Tuning a Two-Helix Minibinder against a SHOCT Domain Protein

The target was a SHOCT domain-containing protein from the Terrabacteria group: MSAGQATTLQATPVVIRFRDNEILEGSVPKLDFDLADLTLRVPDGSSNNRTMIVPLAAIKSVLLDRCPFTAEPDGTSLRKAAIRFWDGDVLKGYLGADPLRHRHAMSLHLVSPALDEVEVLAIPYTAVKAIFFVKAWDGRPPVFMRETGHWTLNRADTPLLDLLGEIRSLTNLRTRGEITIAEFERRRQQVLDRI

The starting design was an 82-residue minibinder: RSWRGLSPRERRRERRRERRRRRKLKRKYAEEDLEYFKEEYEEAEEAKKKGEGDPEEVEEELEYLEDNIELLEEVIEFLKKN

Predicted starting complex, target first:
């Protein structure tokens, strides 16, 4: 039988990240990205319910669901993706399926860089500059931006860049004699265990 | 798909299998990144040999690429042992 036909219309719990990075949890009675706004119901401690109309243009991203990532036994084919927002923020992860394109937003299943979680996100077109499918987790700015002279990739959260930074810091401490070789090896192994 | 109906021992076994599959996938992607950085290193070395670009920037780039290659090789070796 069709799995989608037994749906009860219920408000969808969401976490909204606004363009100024404020975060608000609430529920959306009817989630419909063919509309340029959404109605958000926010719980409060009073007897009054609060309802907001939020233009998608005010939103940077909407978290719809979060669940563990399960790698498939016969192989998993994912693409490295970097979602670049107009405010300069970059959200990195893996995409298997192409984003589902709605009238005013894209929805997508983003696998975390650590390959342990999947986030179901809706990203309004007004917030995103581009989704880059990259060859590698490279922290350097793209070549075309380096030639313009003003691209600085502020801390990109990638597992390998973070690990590299931690290992280099430990190496520097060891070289300066601030930690012993034994402590260096212990901490280095701890960093590698997080892979 | 569902852990429902599994004993505690069976659930632990499934978690170990899942971790192993995740490590295999991480290894695959680390190997792809390693190949990328090695190619970038070869290109930067060729540019240095030809005297192209600012020598100081080329040296910084080579150091960056070498650091990533070294890290990736260590990560891959770690992942192979599991």
């Amino acid at each position: 039988m069709s799995a989608g036909q037994a749906t009860t219309l219920q408000a969808t719990p969401v976490v909204i990240r606004f363009r100024d990075n404020e975060i608000l949890e609430g529920s959306v009675p009817k989630l419909d990205f063919d509309l340029a706004d959404l109605t958000l119901r926010v719980p409060d401690g009073s007897s009054n319910n609060r309802t907001m109309i939020v233009p998608l243009a005010a939103i940077k991203s909407v978290l719809l669901d979060r669940c563990p990532f399960t790698a498939e036994p016969d192989g998993t084919s994912l693409r490295k993706a970097a979602i670049r927002f107009w405010d300069g923020d970059v959200l990195k992860g893996y995409l298997g399926a192409d984003p589902l394109r709605h009238r005013h937003a894209m929805s997508l299943h983003l696998v975390s860089p650590a390959l342990d979680e999947v986030e179901v996100l809706a990203i309004p077109y007004t917030a995103v500059k581009a989704i880059f499918f990259v060859k590698a987790w490279d922290g350097r700015p793209p070549v075309f931006m380096r030639e313009t002279g003003h691209w600085t990739l502020n801390r990109a959260d990638t597992p390998l860049l973070d690990l590299l930074g931690e290992i280099r810091s430990l190496t520097n401490l060891r070289t300066r004699g601030e930690i012993t070789i034994a402590e260096f090896e212990r901490r280095r192994q701890q960093v590698l265990d997080r892979i | 798909r569902s852990w429902r109906g599994l004993s505690p021992r069976e659930r632990r076994r499934e978690r170990r299998r899942e971790r192993r599959r995740r490590r295999k996938l991480k290894r695959k992607y680390a190997e792809e990144d390693l190949e990328y950085f090695k190619e970038e290193y070869e290109e930067a070395e060729e540019a240095k040999k030809k005297g192209e670009g600012d020598p100081e920037e080329v040296e910084e780039e080579l150091e960056y690429l070498e650091d990533n290659i070294e890290l990736l090789e260590e990560v891959i070796e770690f992942l192979k042992k599991n």

The binder's first helix lay along target loops bearing Phe69, Leu115 and Asp138, and reached the strand residues Lys80 and Tyr94. Its second helix ran from the target's Arg140 toward Leu164, Arg168 and Arg188 in the target's helices. All structures and outcomes here were computed, with each mutation's effect deduced from a predicted complex and never measured. Every step mutated the template, meaning the best binder so far.

We begin with E18Q, on the first helix, which gave a predicted gain. Glu18 had rested against the target's Thr70. Glutamine kept that contact and added a hydrogen bond to the backbone of the target's Ala71, plausibly because its amide can donate a hydrogen bond where a carboxylate cannot. The mutation entered the template.

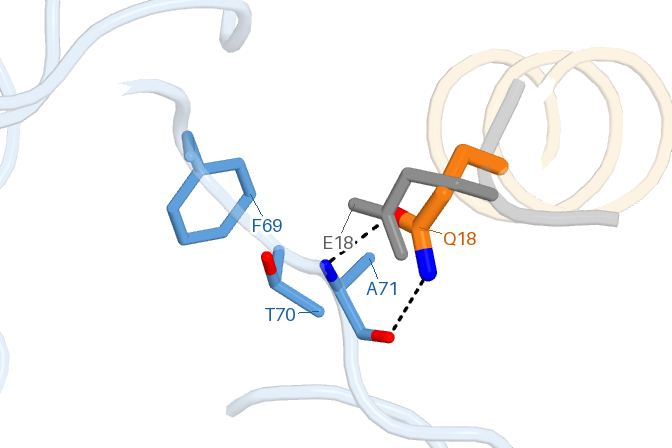
E18Q beside the target's Phe69, Thr70 and Ala71, with the old side chain gray, the new one orange and target residues blue. The close-ups each come from a single predicted structure, whose polar contacts are dashed; the text goes by what most predictions agree on, which may be fewer bonds.

The next step combined D33R, E61R and L65F, and computed binding fell sharply. The binder could no longer be placed reliably. Its Asp33 and Glu61 had formed salt bridges with the target's Lys80 and Arg140, respectively, while Leu65 only grazed Arg140. Facing those positive residues with arginines probably turned attraction into repulsion, though no mutation was tested separately.

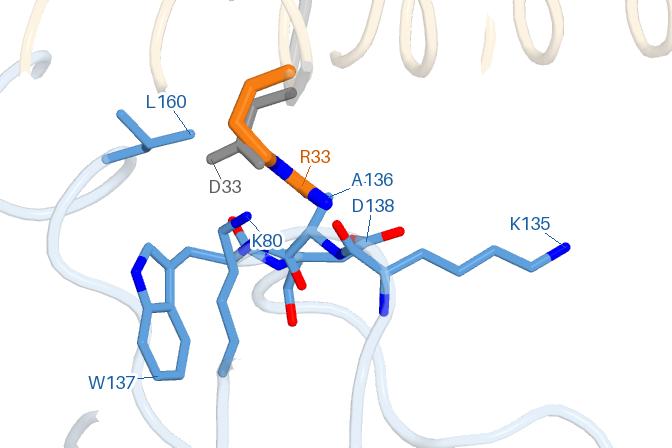
D33R, overlaid on the earlier design's pose, near the target's Lys80, Ala136 and Trp137.

R23H, L25H and Y64F together came out far behind in the prediction, with no dependable binding position. Arg23 had lacked a steady partner, but Leu25 had nestled against the target's Phe69, Thr76 and Leu115, and Tyr64 had hydrogen-bonded to its Asp138 and Gly139 backbone. A polar ring in a greasy patch, or the missing hydroxyl, could have been responsible.

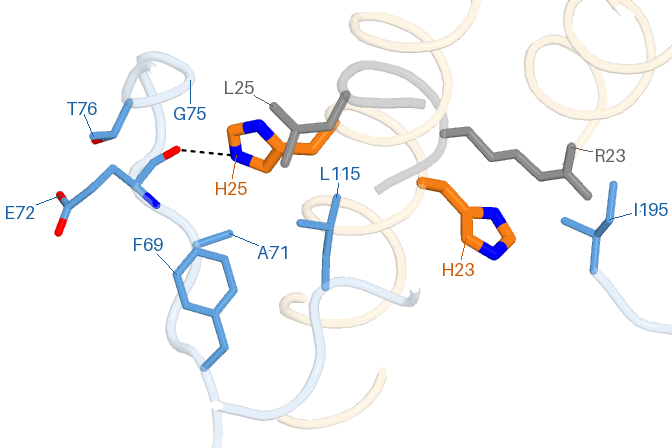
L25H and R23H, with the target's Phe69, Thr76 and Leu115.

With K26L, F37A and N68Y, the predicted loss was large and the complex uncertain. Lys26 had leaned on the target's Ile195 and Phe37 on its Asp138, while Asn68 just brushed its Leu161. Removing the ring at 37 may have cost useful packing, but the effects could not be separated.

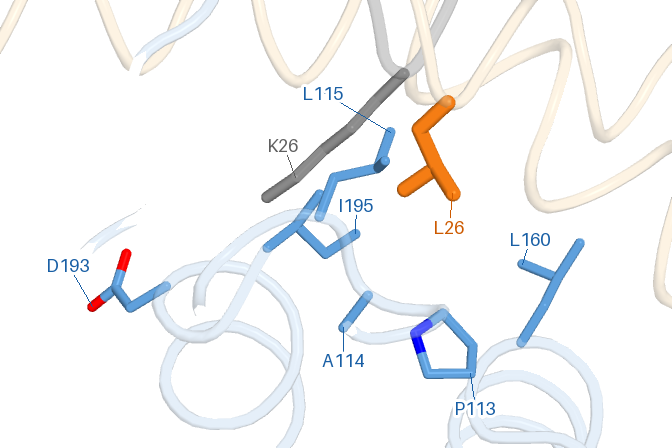
K26L near the target's Ala114, Leu115 and Ile195.

L65T alone, on the second helix, lowered computed binding. Leucine's faint contact with the target's Arg140 disappeared and the binder shifted, breaking the salt bridge from its Glu40 to Arg140 and the packing of its Leu71 and Phe78 on the target's Leu164 and Leu192. The cost seemed to lie in that wider movement.

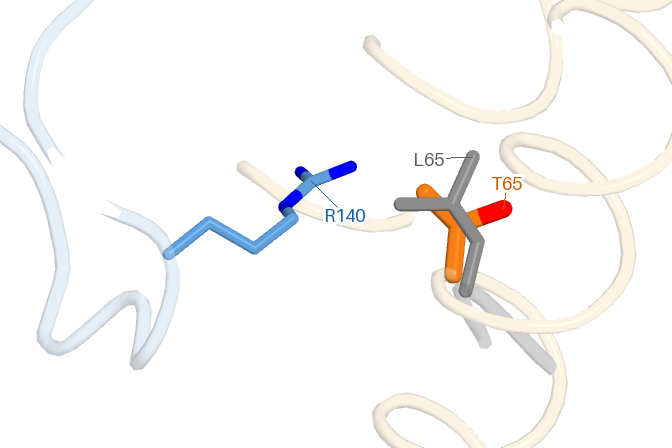
L65T beside the target's Arg140.

R22M, E61W and L65M brought a large predicted loss. Met22 added the target's Phe69 and Ala71 to arginine's contact with Leu115, and Trp61 spread over its Gly139, Arg140, Trp151 and Leu153. Met65 found no lasting partner. Yet the salt bridge at binder position 61 was gone, as were the hydrogen bonds from Gln18 and Arg21 to the target's Ala71. Extra packing apparently could not replace these polar links.

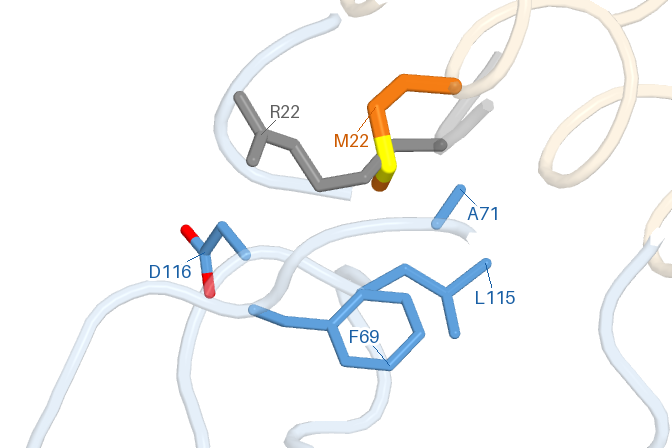
R22M among the target's Phe69, Ala71, Leu115 and Asp116.

A30Y, on the first helix, came out behind in the prediction. Neither alanine nor tyrosine touched the target consistently, so the contacts offered no explanation.

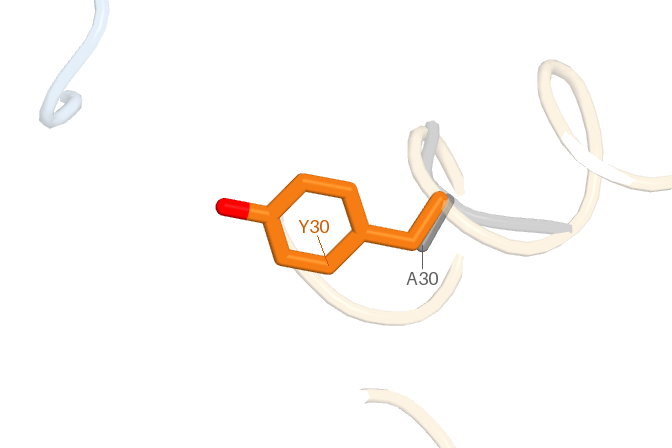
A30Y, with no target residue near enough to be drawn.

Computed binding dropped steeply with R21D, Y29F and Y36K, and no trustworthy complex emerged. Arg21 and Tyr29 had hydrogen-bonded to the target backbone at Ala71 and Leu78, respectively. Tyr36 had covered the target's Lys135, Ala136 and Asp138 and hydrogen-bonded to Asp138 and Arg140. Several attachments along the first helix were disturbed at once, leaving the cause unresolved.

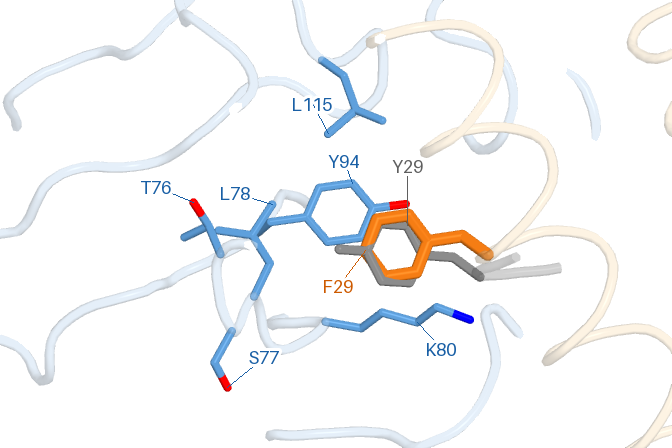
Y29F near the target's Leu78, Lys80, Tyr94 and Leu115.

A30Y then returned alongside E61D and N68E, and the trio came out ahead in the prediction. This time Tyr30 lay against the target's Leu160 and Ile195 and hydrogen-bonded to the Ile195 backbone. Asp61, though shorter than glutamate, preserved the salt bridge to the target's Arg140, and Glu68 replaced a marginal contact with a salt bridge to its Arg155. Since tyrosine alone had been unfavorable, the acids may have helped seat it within reach of the target. All three mutations joined the template.

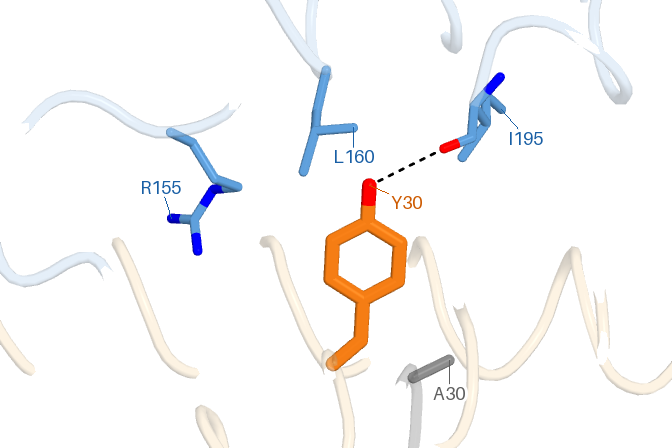
A30Y with the target's Arg155, Leu160 and Ile195.

L25A, D33S and L65H produced a heavy predicted loss and left the binder's placement in doubt. Leu25 had packed against the target's Phe69 and Leu115, Asp33 had paired with its Lys80, and Leu65 had by now settled on its Arg140. Alanine offers little hydrophobic surface and serine no charge, so either could have weakened the first helix's hold.

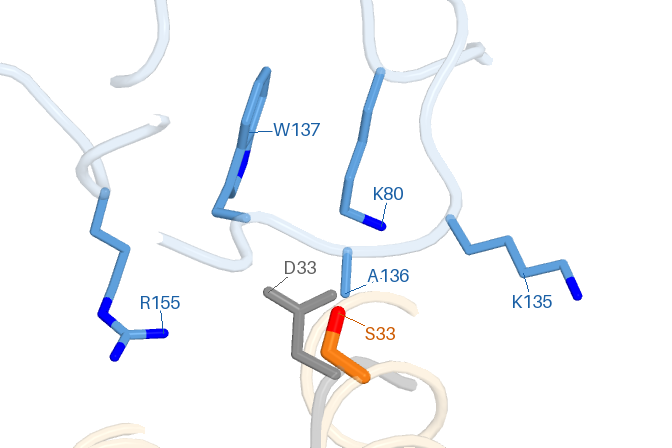
D33S, overlaid on the earlier design's pose, near the target's Lys80, Ala136 and Trp137.

F78K, near the end of the second helix, left computed binding about level. Phenylalanine had contacted the target's Leu164 and Ile167, whereas lysine lay on its Leu192. The binder's Glu74 gained a salt bridge to the target's Arg188, but Glu68 lost its own to Arg155. The exchanges seemed to cancel, and the template stayed as it was.

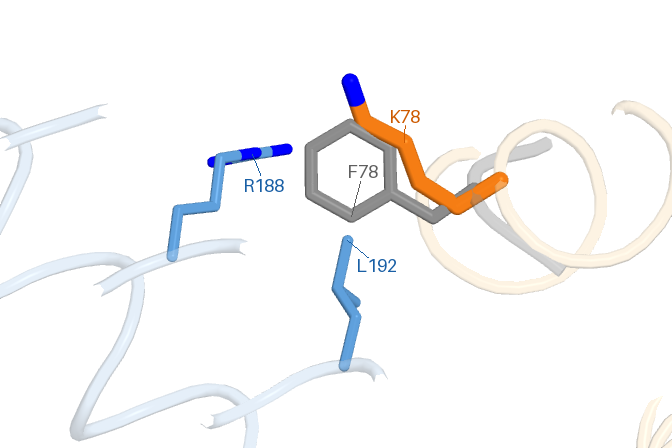
F78K near the target's Arg188 and Leu192, with the old binder overlaid on the new pose.

R22Y sent computed binding down. Arginine had packed against the target's Leu115 and Asp116, while tyrosine merely skimmed them and Ala71. The binder's Gln18 and Arg21 also lost their hydrogen bonds to Ala71, as in the step containing R22M. Arginine may have helped keep this end of the helix aligned with the target loop.

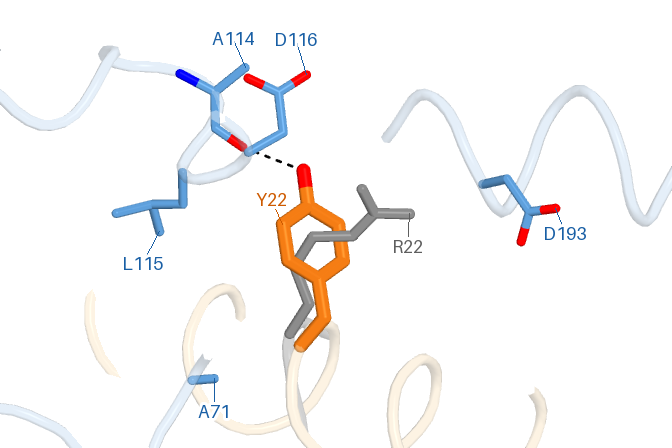
R22Y near the target's Ala71, Leu115 and Asp116.

Y29F, Y64H and L65V together made no real difference to the prediction. Phe29 gave up tyrosine's hydrogen bonds to the target backbone at Thr76 and Leu78 but still packed on Tyr94 and Leu115. His64 stayed against the target's Arg140, trading a hydrogen bond to Gly139 for one to Asp138, and Val65 scarcely reached Arg140. The hydroxyl at 29 thus looked dispensable here. None of these mutations was kept.

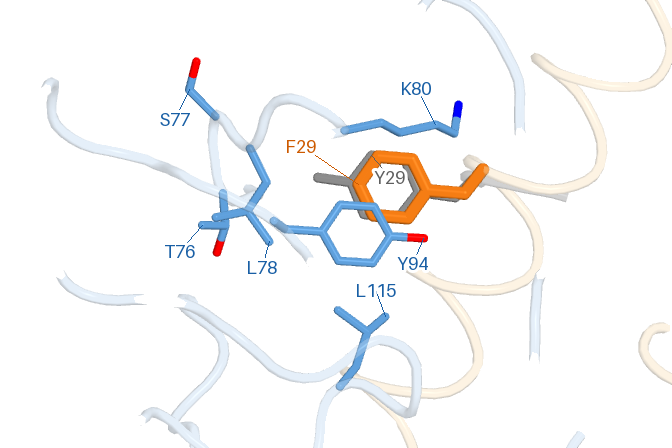
Y29F with the target's Thr76, Leu78, Tyr94 and Leu115.

R21M, Y29L and F78K yielded a predicted gain. Met21 gave up arginine's hydrogen bond but lay along the target's Ala71, Glu72 and Pro73. Leu29 likewise shed hydrogen bonds while retaining the target's Tyr94 and Leu115, and Lys78 rested on its Leu192 and Ile195, a contact that lysine's long hydrocarbon stem allows. The binder shifted, so that its Tyr30 hydrogen-bonded to the target's Asp162 and packed on Leu164, and its Glu68 paired with Arg168. F78K alone had been neutral, suggesting that the gain needed one or both of the other mutations. All three were carried into the template.

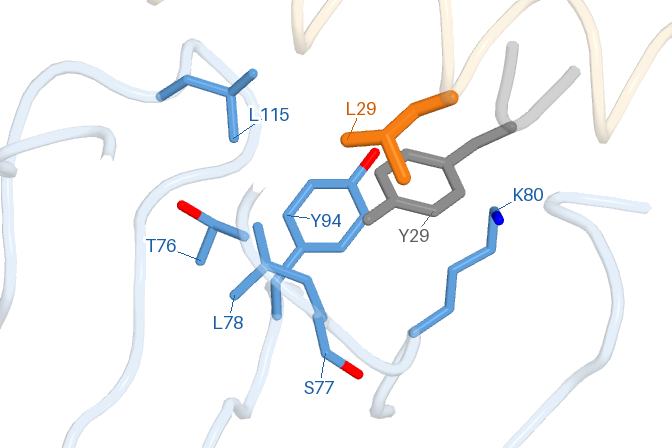
Y29L with the target's Leu78, Lys80, Tyr94 and Leu115.

E40F, on the first helix, fell far behind in the prediction. Glutamate had sat close to the like charge of the target's Asp138 but formed a salt bridge with its Arg140. Phenylalanine could only lean on that arginine, and the binder's Tyr36 lost its hold on Asp138 as well. The salt bridge appeared to be worth more than relief from the repulsion.

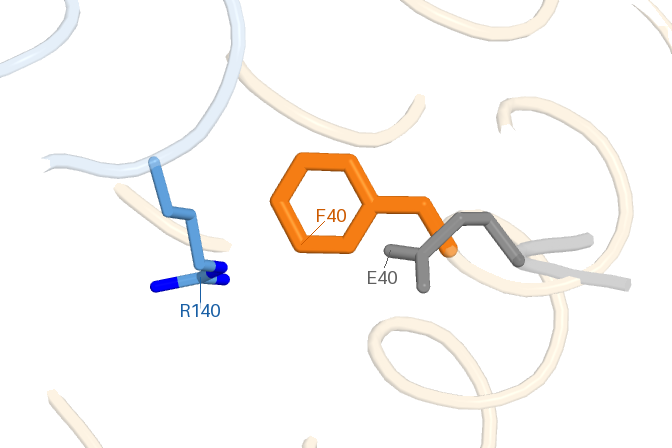
E40F beside the target's Arg140.

For K26I, L72Y and E74L, computed binding went down a long way. Ile26 added the target's Ala114 to lysine's contact with Leu115, and Tyr72, like the leucine before it, made only glancing contact. Leu74 still touched the target's Arg188 and Leu192 but could not form glutamate's salt bridge to Arg188. That loss, and a broken hydrogen bond from the binder's Tyr30 to the target's Asp162, were plausible contributors.

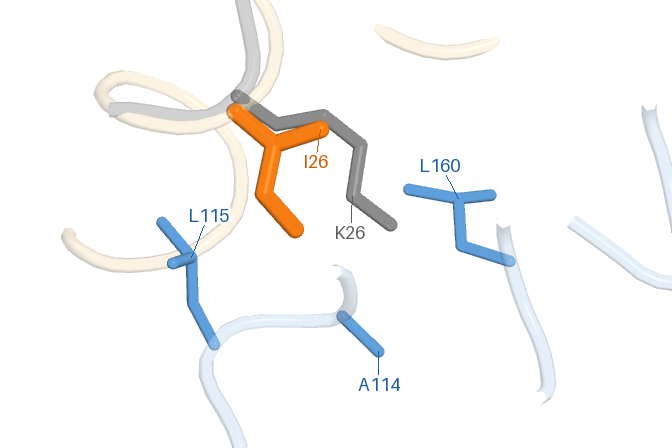
K26I near the target's Ala114, Leu115 and Leu160.

R19K, L65T and K78E resulted in a predicted loss. Position 19 had no stable target contact either way, and Thr65 loosened leucine's packing on the target's Arg140. Glu78 kept the target's Leu192 but left Ile195 and brought a negative charge near Asp193. That repulsion may have hurt, although L65T had already been unfavorable by itself.

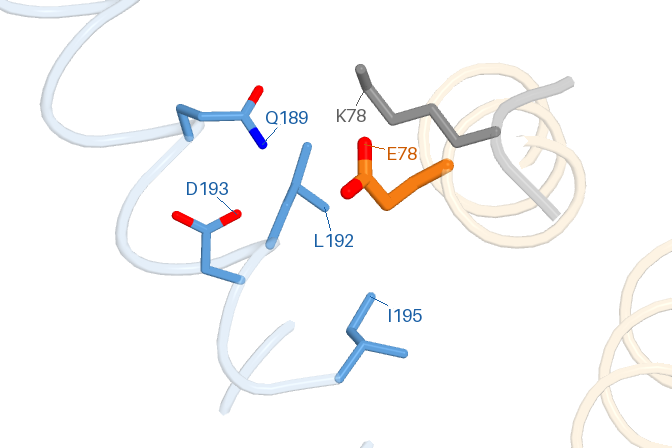
K78E near the target's Leu192, Asp193 and Ile195.

The best design overall carried E18Q, R21M, Y29L, A30Y, E61D, N68E and F78K. It came out far ahead of the start in the prediction, with a confidently modelled interface: RSWRGLSPRERRRERRRQRRMRRKLKRKLYEEDLEYFKEEYEEAEEAKKKGEGDPEEVEEDLEYLEDEIELLEEVIEKLKKN

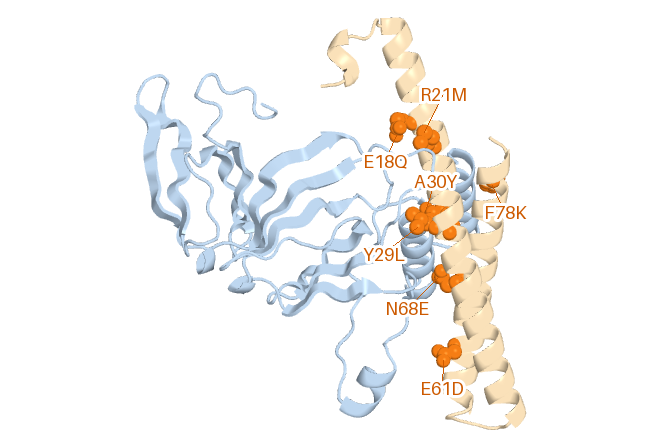
The final complex, with the target pale blue, the binder pale orange and side chains that differ from the start as orange spheres.

So what does this target want? The predictions favored acids facing its positive residues: binder Asp33 at Lys80, Glu40 and Asp61 at Arg140, Glu68 at Arg168 and Glu74 at Arg188. Only Glu40 was tested alone, so the others rest on combined mutations and modelled contacts.

Along the target's loops, they favored a hydrogen-bond donor at binder position 18, arginine at 22, and hydrophobic side chains at 21, 25 and 29, the last two meeting the target's Leu115. The binder's Tyr36, Phe37, Tyr64 and Leu65 covered the target's stretch from Lys135 to Arg140, while its Leu71, Val75 and Lys78 packed on the surface formed by the target's Leu164, Leu192 and Ile195. Tyrosine at 30 was favored only in company, where it reached the target.

The predictions argued against trading the paired acids for positive or greasy residues, against threonine at 65 and tyrosine at 22, and, less certainly, against small or polar residues at 25 and an acid at 78.